The starting design was a 112-residue nanobody modeled against a coil-containing protein from an unclassified Caudoviricetes phage. Every structure here was computed, and each verdict on binding is a prediction drawn from the modeled interface, not a measurement.

Target: MSNEMTVKQATSLIQEKKAQVARMTSIFRAAKDDLALVQAATNSMIESGEIDLDAMEAIHNKAEQLKEVFAQITLETSMD

Starting nanobody: EVQLVESGGGLVQAGGSLRLSCVASGITISGQFVAWYRQPPGNERDWVATIISKYTVYADSVKGRFTVSRDNAKNTLYLQMNSLEPEDTATYYCWDSDNQIWGQGTLVTVSS

The predicted pose of the binder on its target:
């Protein structure tokens, strides 16, 4: 069996990869904004000496979400 | 079903004020990263402000004029816009970063 791809198959794969990159780019841009807020909130808690447990829980959940994003990206890129 | 619905937009004179609302359903926004964005006519969507708990970050262009607040009992995010300028004319969108959900937007027009 030939490993050669048809032009149609290659075009479809390229469009899938473009869509994947666009999704990842959007996720990274949103994550950058969220991390800026995390930094501001943690700096404020450090300066005041007060801890906001609701904010800490939200930050923890965001960190778990980002870990899942990295795991998905690693899986998708390693399979290529 | 998860929804964000913005309201409160309209026509206002330069120097005036408006308060926008973003009502969430199907999710609870009090523990999430929620943001306001705006899209001026014919331009790309710009970040305005982000809130988590009581902590907020503002774009330089709106700092000191806009205030984000939240009413957890109503599951609603607010944007208080003061000292409005014609450059603030845009469709304003609520964004829930954790669920990746946009609202439909509300139009604000600031006349000179």
């Amino acid at each position: 069996m030939s490993n050669e791809m048809t032009v149609k198959q290659a075009t479809s794969l390229i469009q899938e990869k473009k869509a994947q990159v666009a999704r990842m780019t959007s996720i990274f841009r949103a994550a950058k904004d969220d991390l800026a807020l995390v930094q501001a909130a943690t700096n404020s808690m450090i300066e005041s000496g007060e801890i906001d447990l609701d904010a800490m829980e939200a930050i923890h959940n965001k960190a778990e979400q980002l870990k899942e994003v990295f795991a998905q990206i690693t899986l998708e890129t390693s399979m290529d | 079903e998860v929804q964000l619905v913005e309201s409160g937009g309209g026509l206002v004179q330069a120097g005036g004020s408006l308060r926008l609302s973003c009502v969430a359903s199907g999710i609870t926004i009090s523990g999430q990263f929620v943001a306001w964005y705006r899209q001026p006519p014919g331009n790309e969507r710009d970040w305005v402000a982000t809130i988590i708990s009581k902590y907020t970050v503002y774009a330089d262009s709106v700092k000191g004029r806009f205030t984000v607040s939240r009413d957890n009992a109503k599951n609603t995010l607010y944007l208080q816009m003061n000292s409005l300028e014609p450059e603030d004319t845009a469709t304003y969108y609520c964004w829930d970063s954790d669920n990746q959900i946009w609202g439909q937007g509300t139009l604000v027009t600031v006349s000179s």

Numbering runs sequentially along each chain, with no antibody scheme. The nanobody sat on a mostly helical surface. Its Phe33, in CDR1, lay against target Asp34, Leu37, Val38, Ala58 and Lys62, while its CDR2 residues Thr50, Ile52 and Val57 gathered around that same leucine. Binder Tyr55 covered target Ala41, Ser44, Met45, Asp52 and Ala55.

On the polar side, binder Tyr37 and Ser53 hydrogen-bonded to target Asp33 and Asp52, respectively. In CDR3, Ser97 hydrogen-bonded to target Asp34 and Lys62. Its neighbor Asp98 formed a salt bridge with Lys62 and a backbone hydrogen bond to target Gln65, though it sat near the like charge of Asp34. Each round tested a substitution in the nanobody against the baseline, meaning the best design up to that point.

## Round 1: Ser97Gly

Ser97Gly, in CDR3, was computed to be unfavorable. Serine had linked target Asp34 and Lys62, and the glycine variant could not be placed reliably. Glycine has no hydroxyl and makes a backbone more flexible, and either could have mattered.

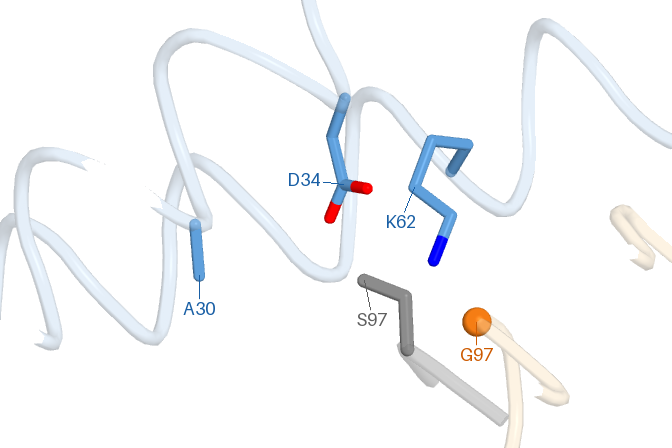
Ser97Gly beside target Asp34 and Lys62, with the old side chain in gray, the new one in orange and target residues in blue. In every panel, a dashed line is a polar contact in that particular model; the description keeps to bonds found in a majority of the models.

## Round 2: Ser97His

With Ser97His, predicted binding was weaker. Histidine can form hydrogen bonds, but no dependable binding mode emerged. Its ring may have been too large to occupy serine's place by target Asp34 and Lys62.

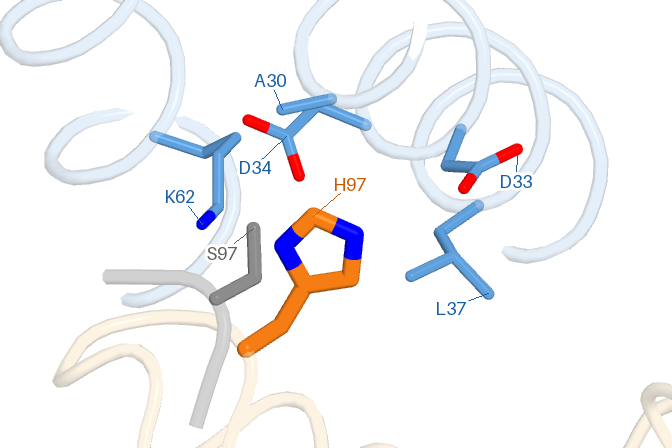
Ser97His with target Asp33, Asp34, Leu37 and Lys62.

## Round 3: Ser97Asn

Ser97Asn was predicted to be damaging, and its placement was uncertain. Like a hydroxyl, an amide can donate and accept hydrogen bonds, but it holds them farther from the backbone. This suggested that polarity alone was not enough beside target Asp34 and Lys62, and Ser97 stayed.

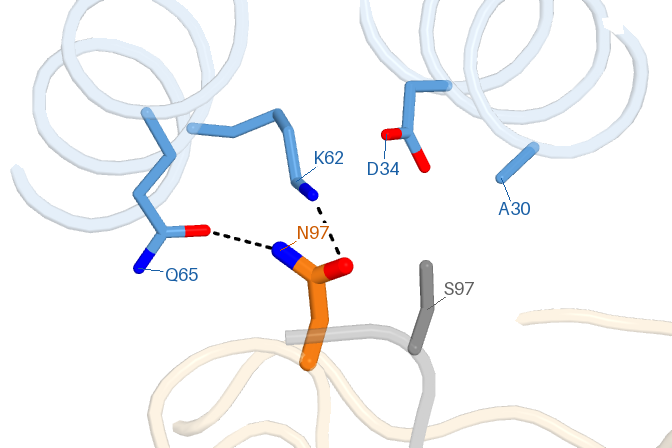
Ser97Asn near target Ala30, Asp34, Lys62 and Gln65.

## Round 4: Phe33Met

Predicted binding weakened with Phe33Met in CDR1. The phenyl ring had rested on target Leu37, Val38 and Ala58, between Asp34 and Lys62, whereas methionine gave no trustworthy arrangement. A flexible chain probably filled this site less well than a rigid, flat ring, although both are hydrophobic.

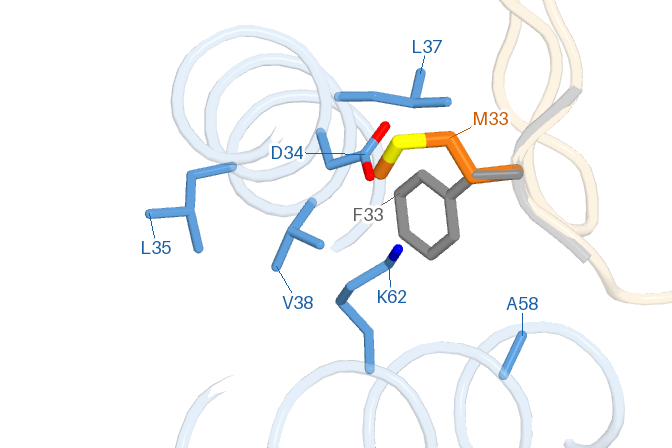
Phe33Met laid onto the earlier design's pose, with target Asp34, Leu37, Val38, Ala58 and Lys62.

## Round 5: Phe33Asp

Phe33Asp was also computed to be unfavorable, with no convincing fit to the target. Aspartate removed the ring and would have put a negative charge near target Asp34 and the nonpolar Leu37 and Val38. Since uncharged methionine had lost ground too, the missing ring was the likelier common cause.

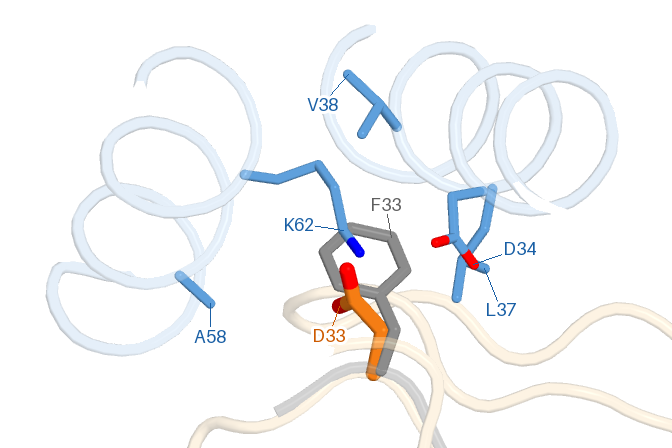
Phe33Asp superimposed on the earlier design's pose, among target Asp34, Leu37, Val38, Ala58 and Lys62.

## Round 6: Thr28Ser

Thr28Ser was predicted to be tolerated, with essentially no change. Neither side chain at this CDR1 position kept up a contact with the target, so dropping a methyl group plausibly cost nothing. The baseline retained threonine.

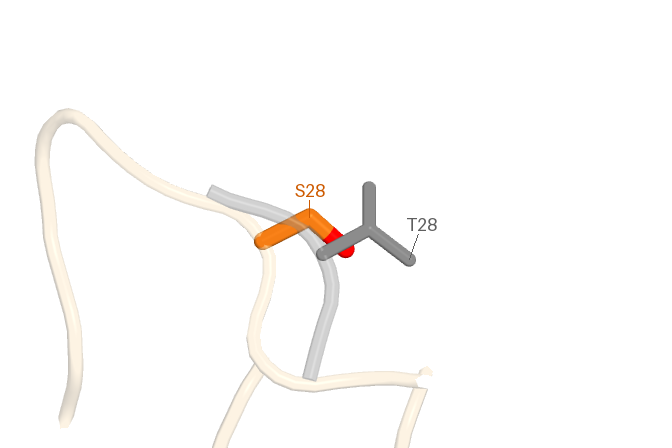
Thr28Ser, with no target residue close enough to be drawn.

## Round 7: Thr50Trp

For Thr50Trp, in CDR2, predicted binding was weaker. Threonine had sat against target Leu37, and with tryptophan the complex could not be modeled with confidence. The much larger indole probably lacked room there.

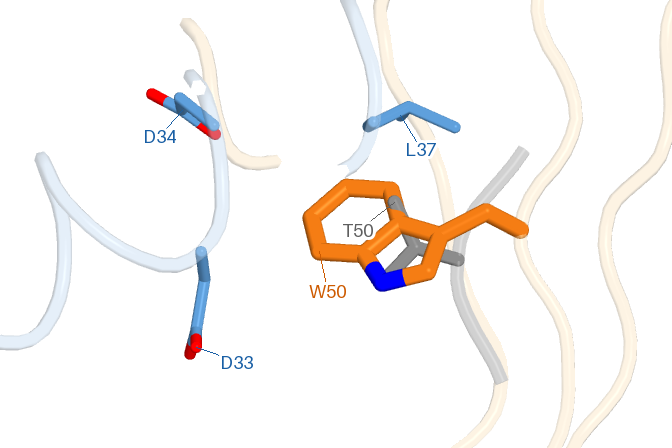
Thr50Trp facing target Asp33, Asp34 and Leu37.

## Round 8: Ser97Tyr

Ser97Tyr was predicted to be damaging and left the nanobody's position unresolved. Tyrosine keeps a hydroxyl but carries it at the far end of a ring, presumably too far out to reproduce serine's bonds to target Asp34 and Lys62.

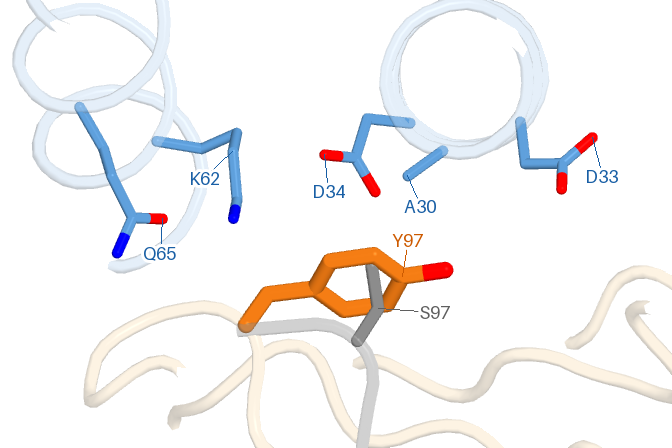
Ser97Tyr with target Asp33, Asp34, Lys62 and Gln65.

## Round 9: Val57Arg

Val57Arg, in CDR2, was computed to be strongly favorable and became the new baseline. Valine had touched only target Leu37. Arginine kept that contact and extended along the helix to Ala36 and Ala40.

The gain probably came from reach, since arginine's long hydrocarbon stem can cover small nonpolar residues while its charged tip stays in water. Positive charge might also suit this acidic target, but the model showed no salt bridge for Arg57.

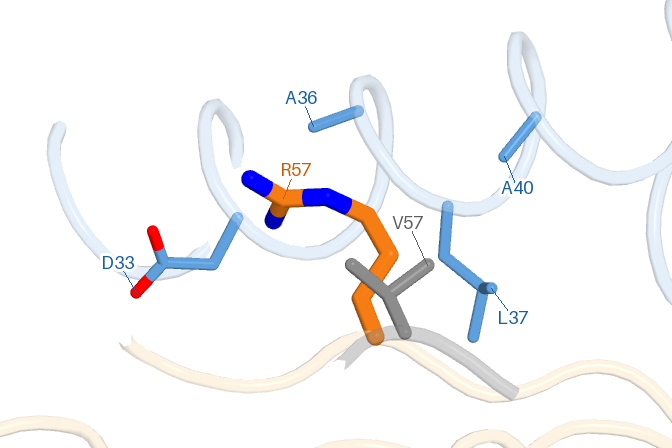
Val57Arg alongside target Asp33, Ala36, Leu37 and Ala40.

## Round 10: Tyr55Ser

Predicted binding was much weaker with Tyr55Ser. In the baseline, this CDR2 tyrosine spread over target Ala41, Ser44, Asp52 and Ala55. The serine variant had no reliable placement, perhaps because so short a side chain left that surface uncovered.

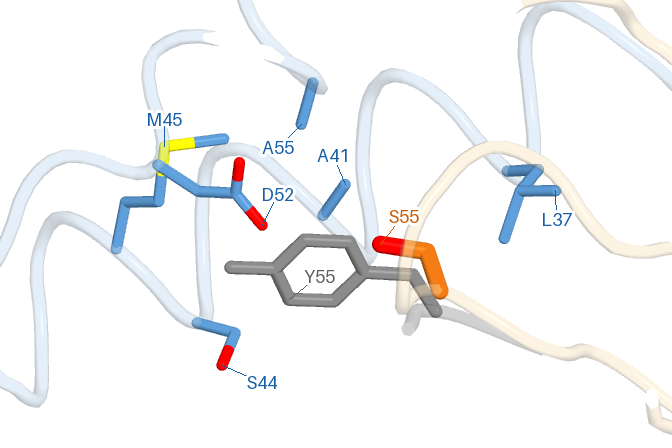
Tyr55Ser laid onto the earlier design's pose, with target Ala41, Ser44, Met45, Asp52 and Ala55.

## Round 11: Gln32His

Gln32His, in CDR1, was predicted to be advantageous and joined Arg57 in the baseline. Neither glutamine nor histidine touched the target consistently, so the contacts did not explain the gain. An indirect effect on the loop carrying binder Phe33 was possible, but remained a guess.

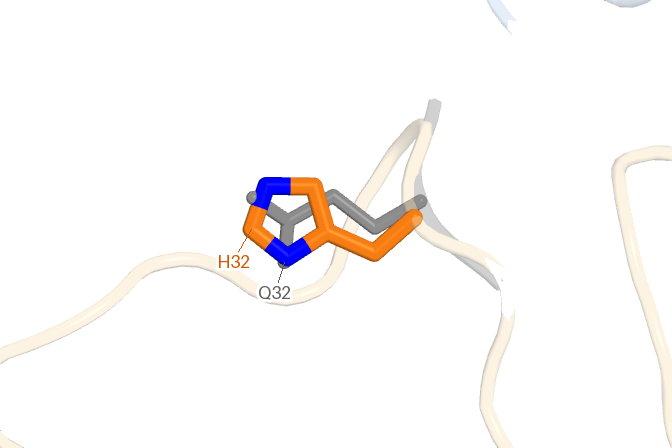
Gln32His, with no target residue near enough to appear.

## Round 12: Tyr55Arg

Tyr55Arg was computed to be strongly unfavorable. Tyrosine's packing on target Ala41, Ser44, Met45, Asp52 and Ala55 gave way to an uncertain binding mode. Arginine offered length and a charge opposite to Asp52, but neither apparently made up for the ring.

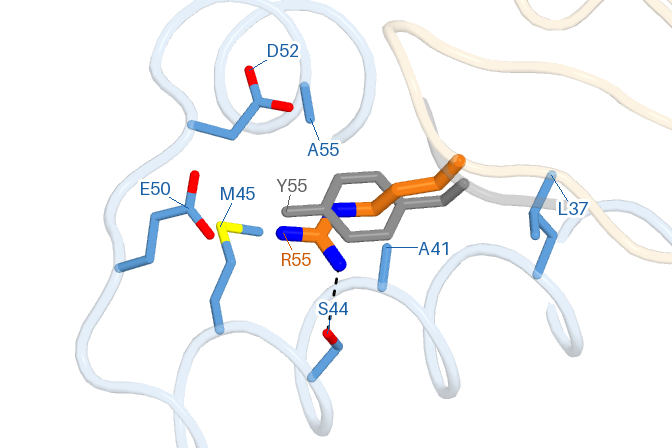
Tyr55Arg near target Ala41, Ser44, Met45, Glu50, Asp52 and Ala55.

## Round 13: Ser97Tyr on the updated baseline

Retested alongside His32 and Arg57, Ser97Tyr was predicted to be severely damaging. Serine by now had a backbone hydrogen bond to target Gln65 as well as its bonds to Asp34 and Lys62. Tyrosine again yielded no dependable complex, so gains elsewhere did not appear to have made room for it.

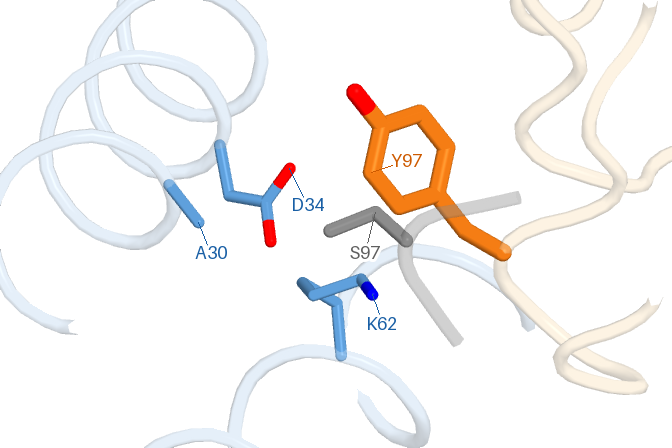
Ser97Tyr beside target Ala30, Asp34 and Lys62.

## Round 14: Ile51Leu

Ile51Leu left predicted binding about the same and was not carried forward. Both isomers only grazed target Leu37 from CDR2, which likely explained why moving a branch point mattered so little.

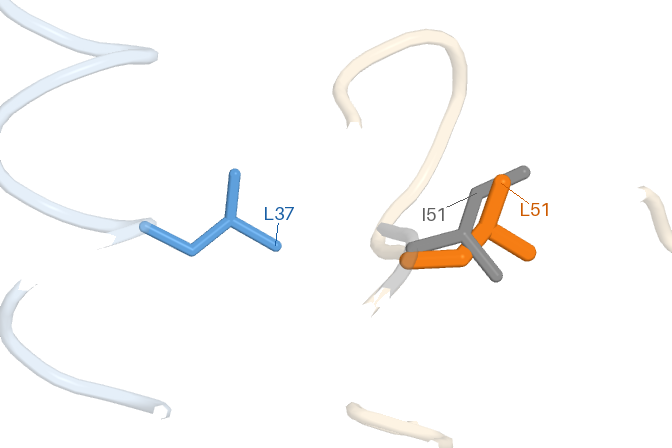
Ile51Leu next to target Leu37.

## Round 15: Gln100Phe

With Gln100Phe, in CDR3, predicted binding was stronger, and the substitution entered the baseline. Glutamine had merely brushed target Gln65 and Val69, whereas phenylalanine settled against both and reached Ile27. The ring presumably buried nonpolar surface on Ile27 and Val69 that the amide had left open.

Elsewhere, binder Ser97 gained a backbone hydrogen bond to target Lys62, and framework Trp102 came to rest on target Ser26. These may have shared in the benefit.

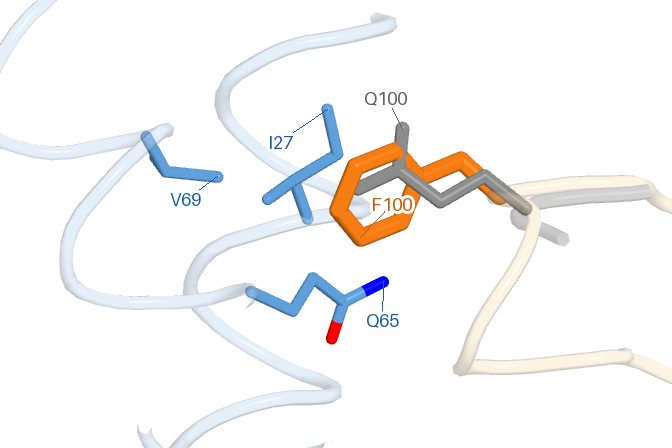
Gln100Phe with target Ile27, Gln65 and Val69.

## Round 16: Tyr55His

Tyr55His was predicted to be tolerated, with no clear gain or loss, so tyrosine stayed. Histidine still lay on target Ala41 and hydrogen-bonded to Asp52, but gave up the packing on Ser44, Met45 and Ala55. Meanwhile, binder Ser53 and Lys54 picked up contacts with target Asp54 and Asp52, respectively.

Those additions may have offset the smaller footprint. Set beside serine and arginine, histidine suggested that an aromatic ring was what this position needed.

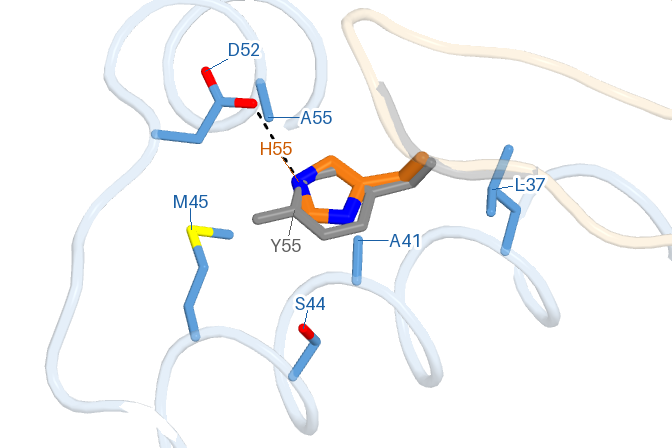
Tyr55His among target Ala41, Ser44, Met45, Asp52 and Ala55.

## Round 17: Thr50Leu

Thr50Leu was computed to be strongly unfavorable and was discarded. Leucine kept threonine's contact with target Leu37 and added Asp33, but binder Arg57 lost touch with target Ala40, and binder Trp102 with target Ser26. As with tryptophan, extra bulk was the likely problem, here perhaps shifting the nanobody enough to loosen both ends of the interface.

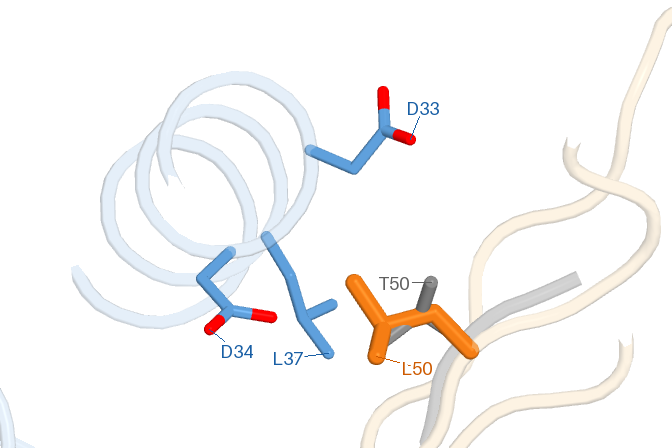
Thr50Leu facing target Asp33, Asp34 and Leu37.

## The resulting design

The best design combined Val57Arg, Gln32His and Gln100Phe. Its predicted binding was much stronger than that of the start, although the modeled interface was only moderately confident.

Final nanobody: EVQLVESGGGLVQAGGSLRLSCVASGITISGHFVAWYRQPPGNERDWVATIISKYTRYADSVKGRFTVSRDNAKNTLYLQMNSLEPEDTATYYCWDSDNFIWGQGTLVTVSS

Beyond the contacts already described, binder Glu44 formed a salt bridge with target Arg29. Binder Trp47 lay on target Asp33, Trp95 on target Ser26 and Ala30, and Phe33 also reached target Ile59. None of these could be traced to a particular substitution.

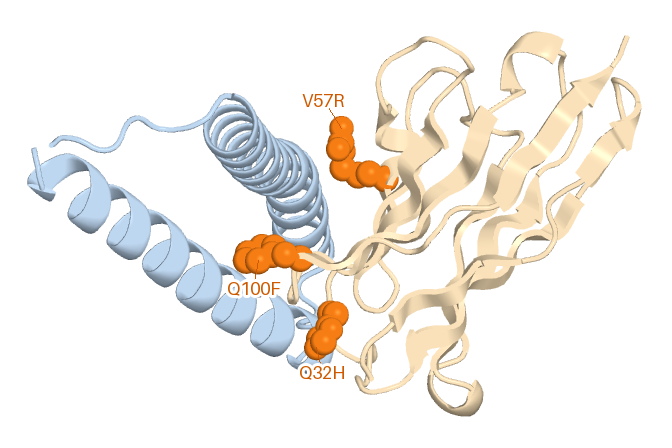
The whole final complex, with the target in pale blue, the binder in pale orange and side chains that differ from the start as orange spheres.

## What the predictions favored for this target

The predictions favored close packing around target Leu37, with phenylalanine at binder position 33 and compact threonine at 50. They also favored an aromatic ring, tyrosine or histidine, at binder position 55, facing target Ala41 and Asp52. By target Asp34 and Lys62, serine at binder position 97 outdid every replacement tried.

The predicted gains with a visible explanation came from extending the edges: a long arginine at 57 over target Ala36 and Ala40, and phenylalanine at 100 over target Ile27 and Val69. Histidine at 32 was favored for unclear reasons, while conservative swaps at 28 and 51 made little difference. The changes to avoid, by these predictions, were removing the ring at 33 or 55, adding bulk at 50, and either enlarging or stripping away the small hydroxyl side chain at 97.